# Reading an antibody interface on NhaP2

A lysine on a short stretch of helix marks this site on NhaP2, a K(+)/H(+) antiporter from Pseudomonas. Beyond it, the target chain runs through a glycine-rich loop into a strand. The binder was an antibody Fv. All structures and effects described here came from computer prediction, and none was measured.

Target sequence: MFSQAPQRGLDLRFFGDFVLEGDAQLGAVSALYGLKLEGIDPDMPLSRFITQKVGGAPVVGDQVEWNNTIWTVAVMDGNKIGKVGVRFPEGSRPGPGLFL

Starting binder: VH: EVQLVESGPALVKPTQTLTLTCSFSGFPLNTGDVAISWIRQPPGKALEWLALIKEDDSVNYITYSSSLKTRLTISKDTSKSQVVLTMTNMDPVDTATYYCARTERLDDDELPGFDLWGRGTLVTVSS VL: QPVLTQPPSASGTPGQRVTISCSGSSSNFGRLVVSWYQQVPGTAPKLLIYGNSKRHSGVPDRFSGSKSATSASLAISGLQSEDEADYYCAAGGRGTWRGPVFGGGTKLTVL

Predicted starting complex, target first:
């Protein structure tokens, strides 16, 4: 399971509504949250997508705004993004059934 | 023609939120090769980088100073050619001149530093 | 606590060459990229040198930068009275957009 609410020691104000694994594929993430994935390889890991936009070594707290959603580097695993926090804009949050 | 202009309050009380606006002109901020940063300088002290925003293919990359990241938010309004910084819970030690500055990548492998600066705006935090 | 170590002051007479040093306390300094800024009091900083040794457009060639594994230097040859200013080194990761760490600055006096 690659989507879950933030837990233990994470600053929820900073990391958002959910925490995803960095290896989650953009196609699956987009389908899960109903996001538009245009012109981007659906097999691309979330970690690689964010790293490409950073253009260098990511750090915890780096953010990408994409699909009107904020994607925050929550945990690094070596030089790779291990976990990503997701924060949706008010009124765009997935329904409660997606939190199971 | 190419310029940056900072605006915001000159005086802020402790605990208040500071909002600063950087108006930019003469260049686009959506090519992936240009970024806007905020940098501050307390009176008589060294420069301190605070935050950066860059846009590439309708995706914004945002990064913050590690020590201040819980207090900072940077955003942009492309329709107004503005970059906005907010800083929460202001304290007298945050008294500084606040600059916005540009980085433009000219070489494939290296960034040229802050090649364009605004004139700065002094923010005093006092009771 | 300074970010990078610079001498707090330097001085020279017109026509002389002055060197301002910048050293990092970390063994990682050799991997960092250095830039240099001039700040005339009451004005915004101005980029002089980037990429360790590349001169920014419009900067006179009497300004030069160099870097080793442990330190960096800004050299000003043919010193002029308008060179009287504060000078800051800055160091950051190669290719990163994240802002650099700034040195404490050096006040250059032209005698």
């Amino acid at each position: 399971m690659f989507s879950q609410a933030p837990q233990r020691g994470l600053d929820l104000r900073f990391f958002g509504d959910f925490v995803l694994e960095g290896d989650a594929q953009l196609g699956a993430v987009s389908a899960l949250y109903g996001l538009k994935l245009e012109g981007i390889d659906p097999d691309m890991p979330l970690s690689r997508f964010i790293t490409q936009k950073v253009g260098g070594a990511p750090v915890v707290g780096d953010q990408v705004e994409w699909n009107n959603t904020i994607w925050t580097v929550a945990v690094m695993d070596g030089n790779k993004i291990g976990k990503v926090g997701v924060r949706f804009p008010e009124g765009s949050r997935p329904g409660p059934g997606l939190f199971l | 023609e190419v310029q940056l202009v900072e605006s915001g309050p000159a005086l802020v009380k402790p605990t208040q939120t500071l909002t600063l606006t950087c108006s930019f002109s003469g260049f686009p901020l959506n090519t992936g090769d240009v970024a806007i940063s905020w940098i501050r300088q307390p009176p008589g002290k060294a420069l301190e980088w605070l935050a950066l925003i860059k846009e590439d293919d309708s995706v914004n990359y945002i990064t913050y100073s590690s020590s201040l990241k819980t207090r900072l938010t940077i955003s942009k309004d492309t329709s107004k050619s503005q970059v906005v910084l907010t800083m929460t819970n202001m304290d007298p030690v945050d008294t500084a001149t606040y600059y916005c500055a540009r980085t433009e990548r000219l070489d494939d492998d290296e960034l040229p530093g802050f090649d364009l600066w605004g004139r700065g705006t002094l923010v005093t935090v006092s009771s | 606590q300074p970010v990078l170590t610079q001498p707090p002051s330097a001085s020279g007479t017109p026509g002389q060459r002055v060197t301002i040093s910048c050293s990092g306390s970390s063994s990682n300094f050799g991997r960092l990229v250095v830039s240099w800024y001039q700040q005339v009091p009451g004005t915004a900083p101005k980029l002089l040198i980037y990429g360790n040794s590349k001169r920014h457009s419009g900067v006179p060639d009497r300004f030069s930068g160099s870097k080793s594994a442990t330190s960096a230097s800004l050299a000003i040859s043919g010193l002029q009275s308008e060179d009287e200013a504060d000078y800051y080194c800055a160091a950051g990761g190669r290719g990163t957009w994240r802002g650099p760490v700034f040195g404490g600055g050096t006040k250059l006096t032209v005698l």

H: and L: mark the binder's heavy and light chains, and unprefixed residues belong to the target. Numbering is sequential along each chain.

At the start, CDR-H2 surrounded that lysine, K53, with H:D56 and H:D57 forming salt bridges to it. H:N60 and framework residue H:I62 paired their backbones with strand residues E65 and Q63, while L:R98 in CDR-L3 formed a salt bridge with D62.

## H:S58->R and H:V59->A

In the H:S58->R, H:V59->A variant, predicted recognition of the target improved over the starting design. In CDR-H2, H:S58 had only grazed E65, whereas the long, positive arginine reached E38 for a salt bridge. H:V59 had packed against F49, K53, V64 and W66, and the smaller alanine retained K53 and W66. The new charge pair may have helped, but neither substitution was tested alone. Both were carried forward.

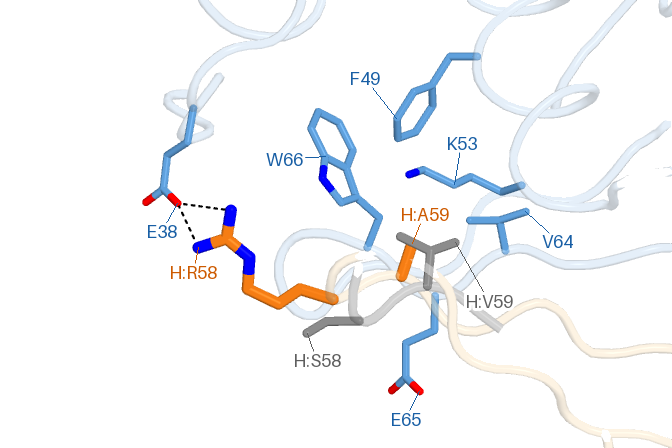
H:S58->R and H:V59->A near E38, F49, K53 and W66, with old side chains gray, new ones orange and target residues blue. These views use one predicted model apiece and draw its polar contacts as dashes; the discussion ignores those that don't recur across predictions.

## H:Y61->G and L:R98->K

With H:Y61->G and L:R98->K, binding was expected to fall sharply relative to the best design so far. H:Y61, in CDR-H2, had packed on V54 and hydrogen-bonded to D62, while L:R98 had lain against V59 and paired with D62. Glycine has no side chain and lysine lacks arginine's broad guanidinium group, so both contacts with D62 may have suffered. The variant could not be placed reliably on the target and was dropped.

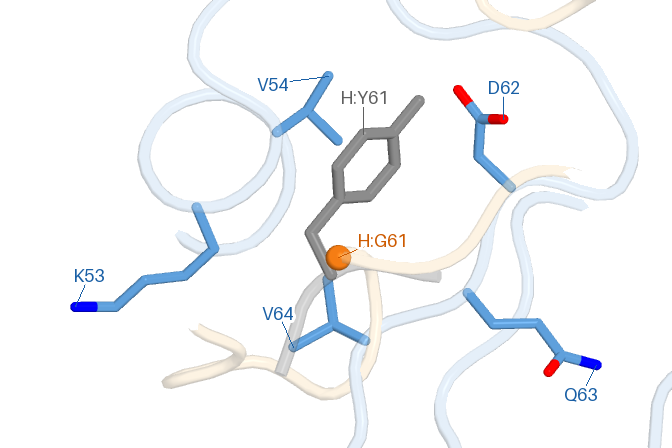
H:Y61->G laid onto the earlier pose, near K53, V54 and D62.

## H:K54->Q and H:Y61->F

Carrying H:K54->Q and H:Y61->F, the binder was predicted to perform far below the best design so far. H:K54, in CDR-H2, had hydrogen-bonded to the backbone of K53 and V54. Glutamine is shorter and uncharged, and phenylalanine lacks the hydroxyl that tyrosine could offer D62. Either loss might have mattered, but no dependable pose emerged to distinguish them.

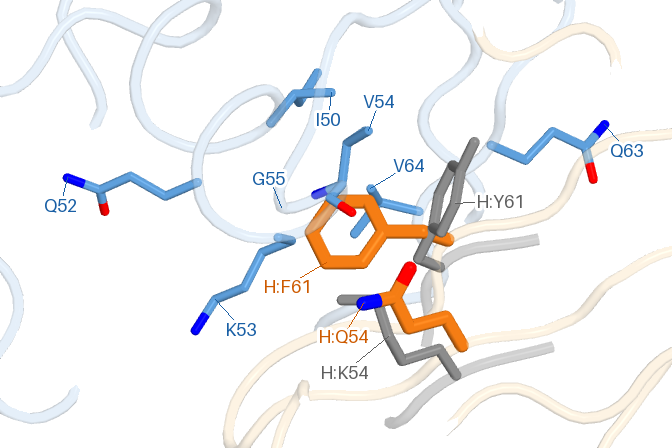
H:K54->Q and H:Y61->F laid onto the earlier pose, near K53, V54 and G55.

## H:K54->L and H:R58->Y

In the H:K54->L, H:R58->Y variant, modelled recognition was much poorer than in the best design so far. Leucine cannot donate the side-chain hydrogen bonds that H:K54 made to the target backbone, and tyrosine cannot form a salt bridge with E38. The binding geometry was uncertain, and the pair was discarded.

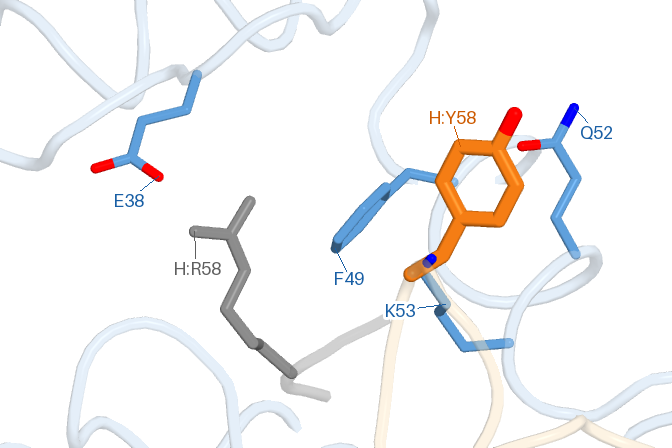
H:R58->Y laid onto the earlier pose, near E38, F49 and K53.

## H:R58->K, H:R105->I and L:T96->S

Once H:R58->K, H:R105->I and L:T96->S were introduced, expected binding dropped steeply from the best design so far. Lysine preserved the charge that had faced E38, and L:T96 in CDR-L3 had only brushed A57. Isoleucine, however, could not reproduce the hydrogen bond from H:R105 in CDR-H3 to the G55 backbone. That was a plausible cause, though the new contacts could not be determined.

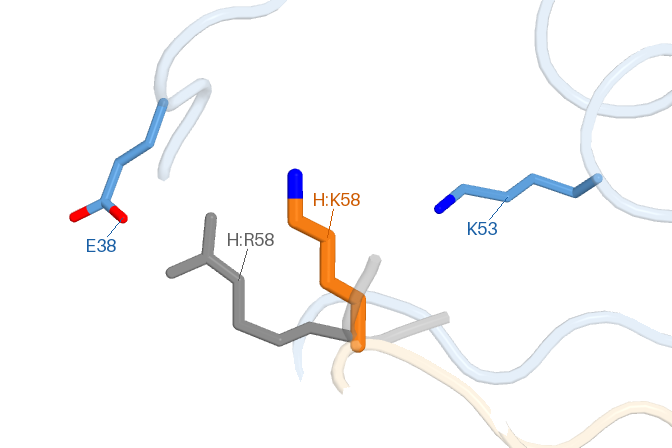
H:R58->K with target residues E38 and K53.

## H:K54->V and L:W97->E

With H:K54->V and L:W97->E, the binder greatly underperformed the best design so far in the prediction, and its position was unresolved. L:W97, in CDR-L3, had packed on G55 and hydrogen-bonded to the backbone of V54 and G55. Glutamate replaced a broad ring with a negative charge, probably a poor match for backbone carbonyls, while valine removed the donor group of H:K54.

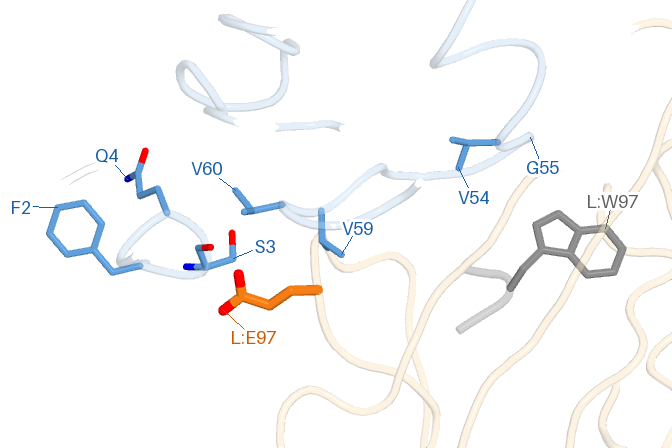
L:W97->E laid onto the earlier pose, near V54, G55 and V59.

## H:N60->Y and L:G95->Q

In the H:N60->Y, L:G95->Q variant, predicted recognition was far weaker than in the best design so far. H:N60 had bonded to E65 through both backbone and side chain, and L:G95 in CDR-L3 had sat lightly against G55, G56 and A57. The larger residues may have crowded these close approaches, but there was no trustworthy pose to confirm it.

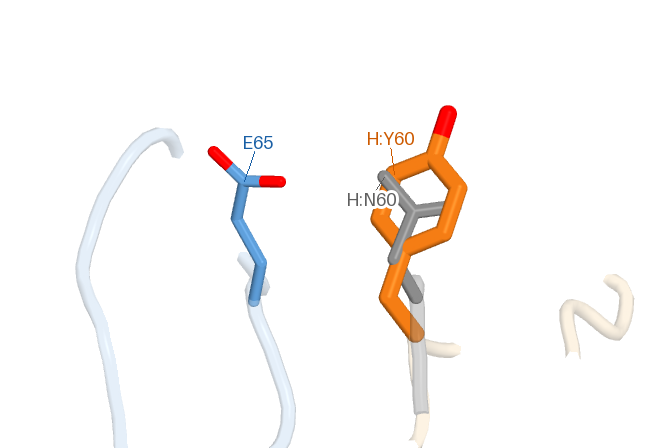
H:N60->Y laid onto the earlier pose, beside E65.

## H:Y61->I and L:G93->E

With H:Y61->I and L:G93->E, binding was expected to increase over the best design so far. Isoleucine gave up the tyrosine's hydrogen bond to D62 and packed on K53 and V54, whose aliphatic carbons suit a branched side chain. In CDR-L3, L:G93 had made no lasting contact, but glutamate hydrogen-bonded to the A57 backbone.

The pose also shifted. H:I62 gained packing on Q63, and framework residue H:K69 packed on V60 and bonded to its backbone. Meanwhile H:K54 and H:A59 lost their contacts with K53. The gain could not be assigned to either substitution, and both were kept.

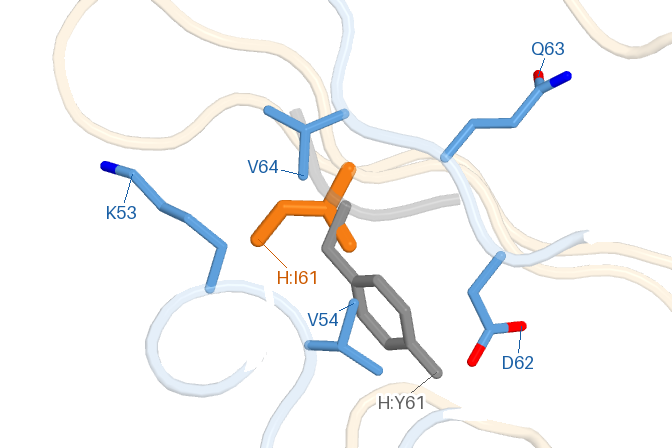
H:Y61->I near K53, V54 and D62.

## H:D56->Y and L:R98->I

Given H:D56->Y and L:R98->I, the binder was predicted to fall well short of the best design so far. H:D56 had formed a salt bridge with K53, and L:R98 another with D62. Both replacements were neutral, which probably explains why no convincing complex was found.

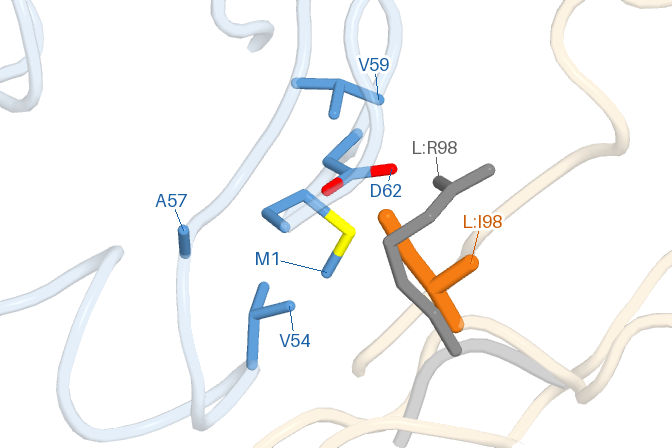
L:R98->I laid onto the earlier pose, near V54, V59 and D62.

## L:L32->A and L:R98->V

In the L:L32->A, L:R98->V variant, computed recognition was much poorer than in the best design so far, with no well-defined pose. L:L32, in CDR-L1, had no persistent target contact. Suspicion therefore fell on the valine, which had neither the charge to pair with D62 nor the length of the arginine that lay against V59.

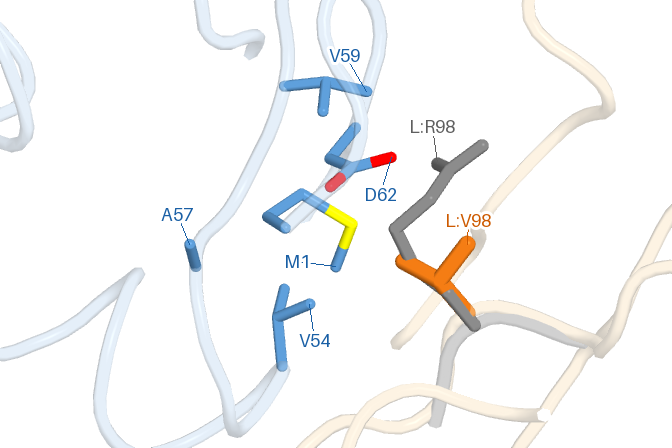
L:R98->V laid onto the earlier pose, near A57, V59 and D62.

## H:D57->E and L:W97->F

After H:D57->E and L:W97->F, expected binding decreased greatly relative to the best design so far, and the placement became unreliable. By this stage H:D57 only skimmed K53, while L:W97 bonded to V54 backbone to backbone. Both substitutions were conservative and could in principle have preserved these contacts, so the contacts did not explain the result.

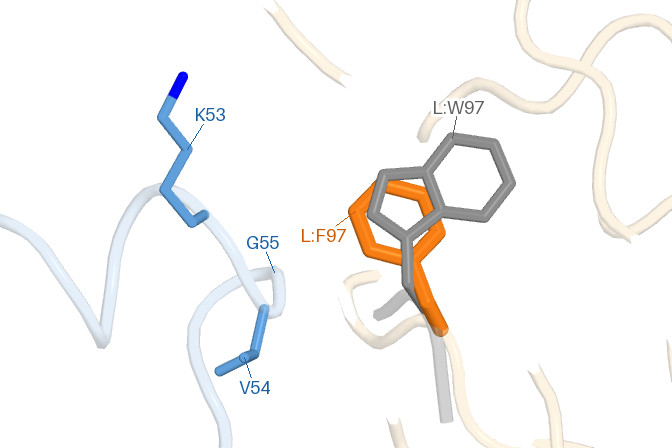
L:W97->F near K53, V54 and G55.

## L:L32->V and L:R98->K

With L:L32->V and L:R98->K, the modelled binder fared far worse than the best design so far. L:V32, like the leucine, made no stable contact. Lysine kept the salt bridge to D62 but lost arginine's packing on V59 and D62. Elsewhere, H:T63 stopped packing on D62, and L:E93 lost its bond to A57. Charge alone was apparently insufficient here, and arginine's shape probably mattered too.

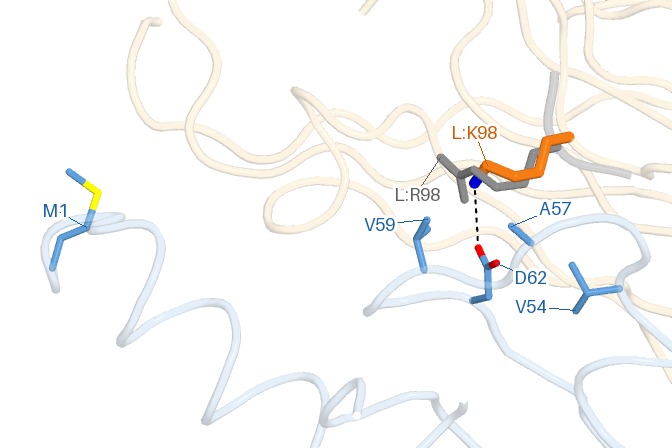
L:R98->K near A57, V59 and D62.

## H:D56->G, L:G95->Y and L:R98->G

In the H:D56->G, L:G95->Y, L:R98->G variant, predicted recognition was far below that of the best design so far. The glycines removed the side chains that paired with K53 and D62, and tyrosine added bulk where L:G95 had lightly met V54, G55 and G56. The lost charges seemed a likely cause, although no credible pose was obtained.

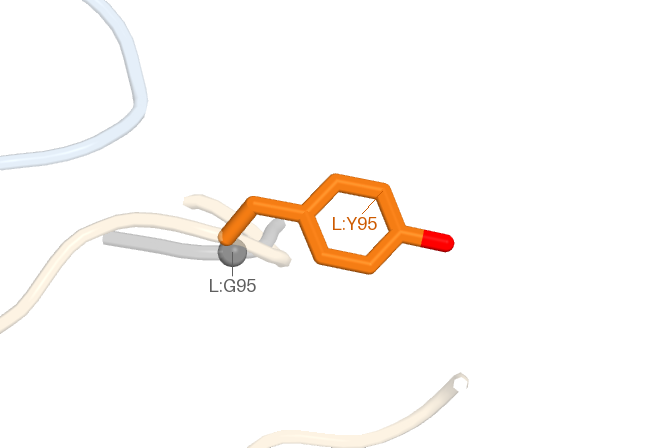
L:G95->Y laid onto the earlier pose, with no target residue close enough to be drawn.

## H:D57->F, L:T96->I and L:W97->M

With H:D57->F, L:T96->I and L:W97->M, binding was expected to decline sharply from the best design so far. Phenylalanine removed a negative charge near K53. Isoleucine lacked the hydroxyl of L:T96, which had bonded to the G55 backbone, and methionine replaced the ring of the residue that paired with the V54 backbone. The pose was uncertain, leaving their separate effects unknown.

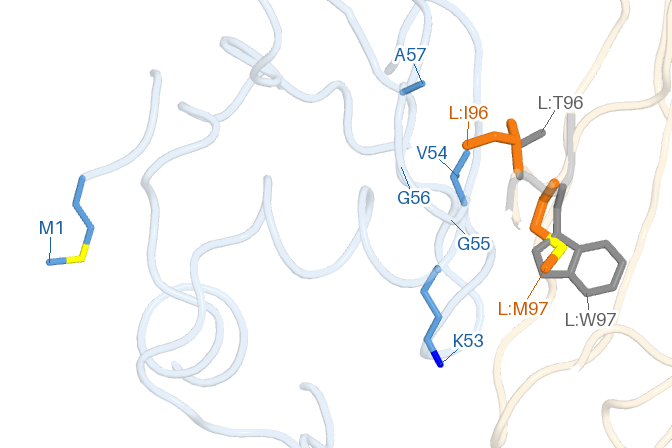
L:T96->I and L:W97->M near V54, G55 and G56.

## H:R58->Y, H:I61->T and L:L32->V

Carrying H:R58->Y, H:I61->T and L:L32->V, the binder was predicted to outperform the best design so far. Tyrosine gave up the E38 salt bridge and only lightly touched K53, E65 and W66. Threonine, branched like isoleucine, still packed on K53 and V54, and L:V32 had no sustained contact. H:T63 gained packing on V54, while the H:D56 backbone lost a hydrogen bond to K53 and L:T96 lost its bond to G55.

These contacts did not clearly explain the gain, but all three substitutions were kept. Since H:R58->Y and L:L32->V were tolerated here, their earlier partners, H:K54->L and L:R98->K, became the likelier causes of those declines, although the backgrounds differed.

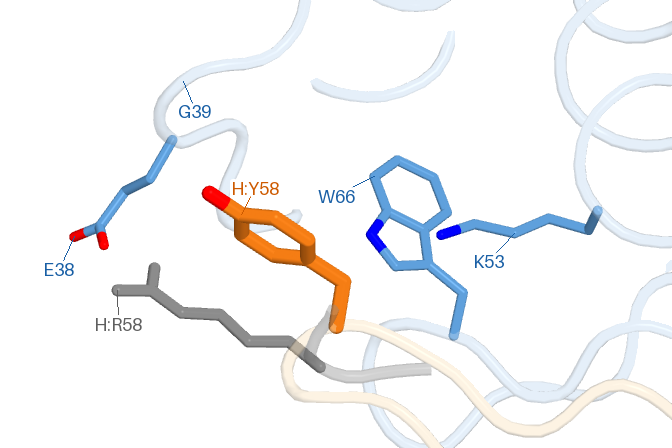
H:R58->Y near E38, K53 and W66.

## What the target asks of a binder

That last variant was the best overall, with a confidently modelled interface and a predicted performance far above the start. It carried H:S58->Y, H:V59->A, H:Y61->T, L:L32->V and L:G93->E.

Final binder: VH: EVQLVESGPALVKPTQTLTLTCSFSGFPLNTGDVAISWIRQPPGKALEWLALIKEDDYANTITYSSSLKTRLTISKDTSKSQVVLTMTNMDPVDTATYYCARTERLDDDELPGFDLWGRGTLVTVSS VL: QPVLTQPPSASGTPGQRVTISCSGSSSNFGRVVVSWYQQVPGTAPKLLIYGNSKRHSGVPDRFSGSKSATSASLAISGLQSEDEADYYCAAGERGTWRGPVFGGGTKLTVL

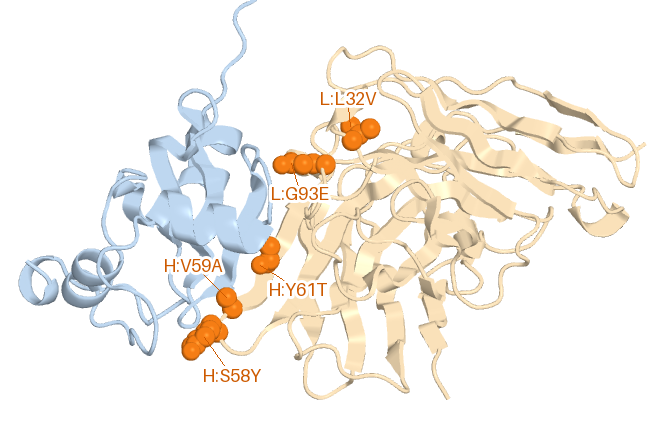
The whole final complex, with the target pale blue, the binder pale orange and side chains that differ from the start as orange spheres.

The predictions favor complementary charges at the center of the site: aspartate at H:56 for K53, and arginine at L:98 to pair with D62 while packing on V54 and V59. They favor a compact, branched residue at H:61 against K53 and V54, and accommodate alanine at H:59 against W66. A salt bridge to E38 appears dispensable.

The favored designs also engage the target's backbone, with H:N60 and H:I62 along the strand, L:W97 at V54 and L:E93 at A57. The heavy framework extends the interface, through H:K69 at F14 and V60, and H:T70, H:L72 and H:T73 at R13.

The predictions argue against replacing L:R98, even with lysine, or removing the charge at H:D56. Variants that altered H:K54, H:D57, H:N60, H:R105 or L:G95 through L:W97 also did poorly. Because substitutions always came in groups, these are positions to treat cautiously, with their individual roles still inferred.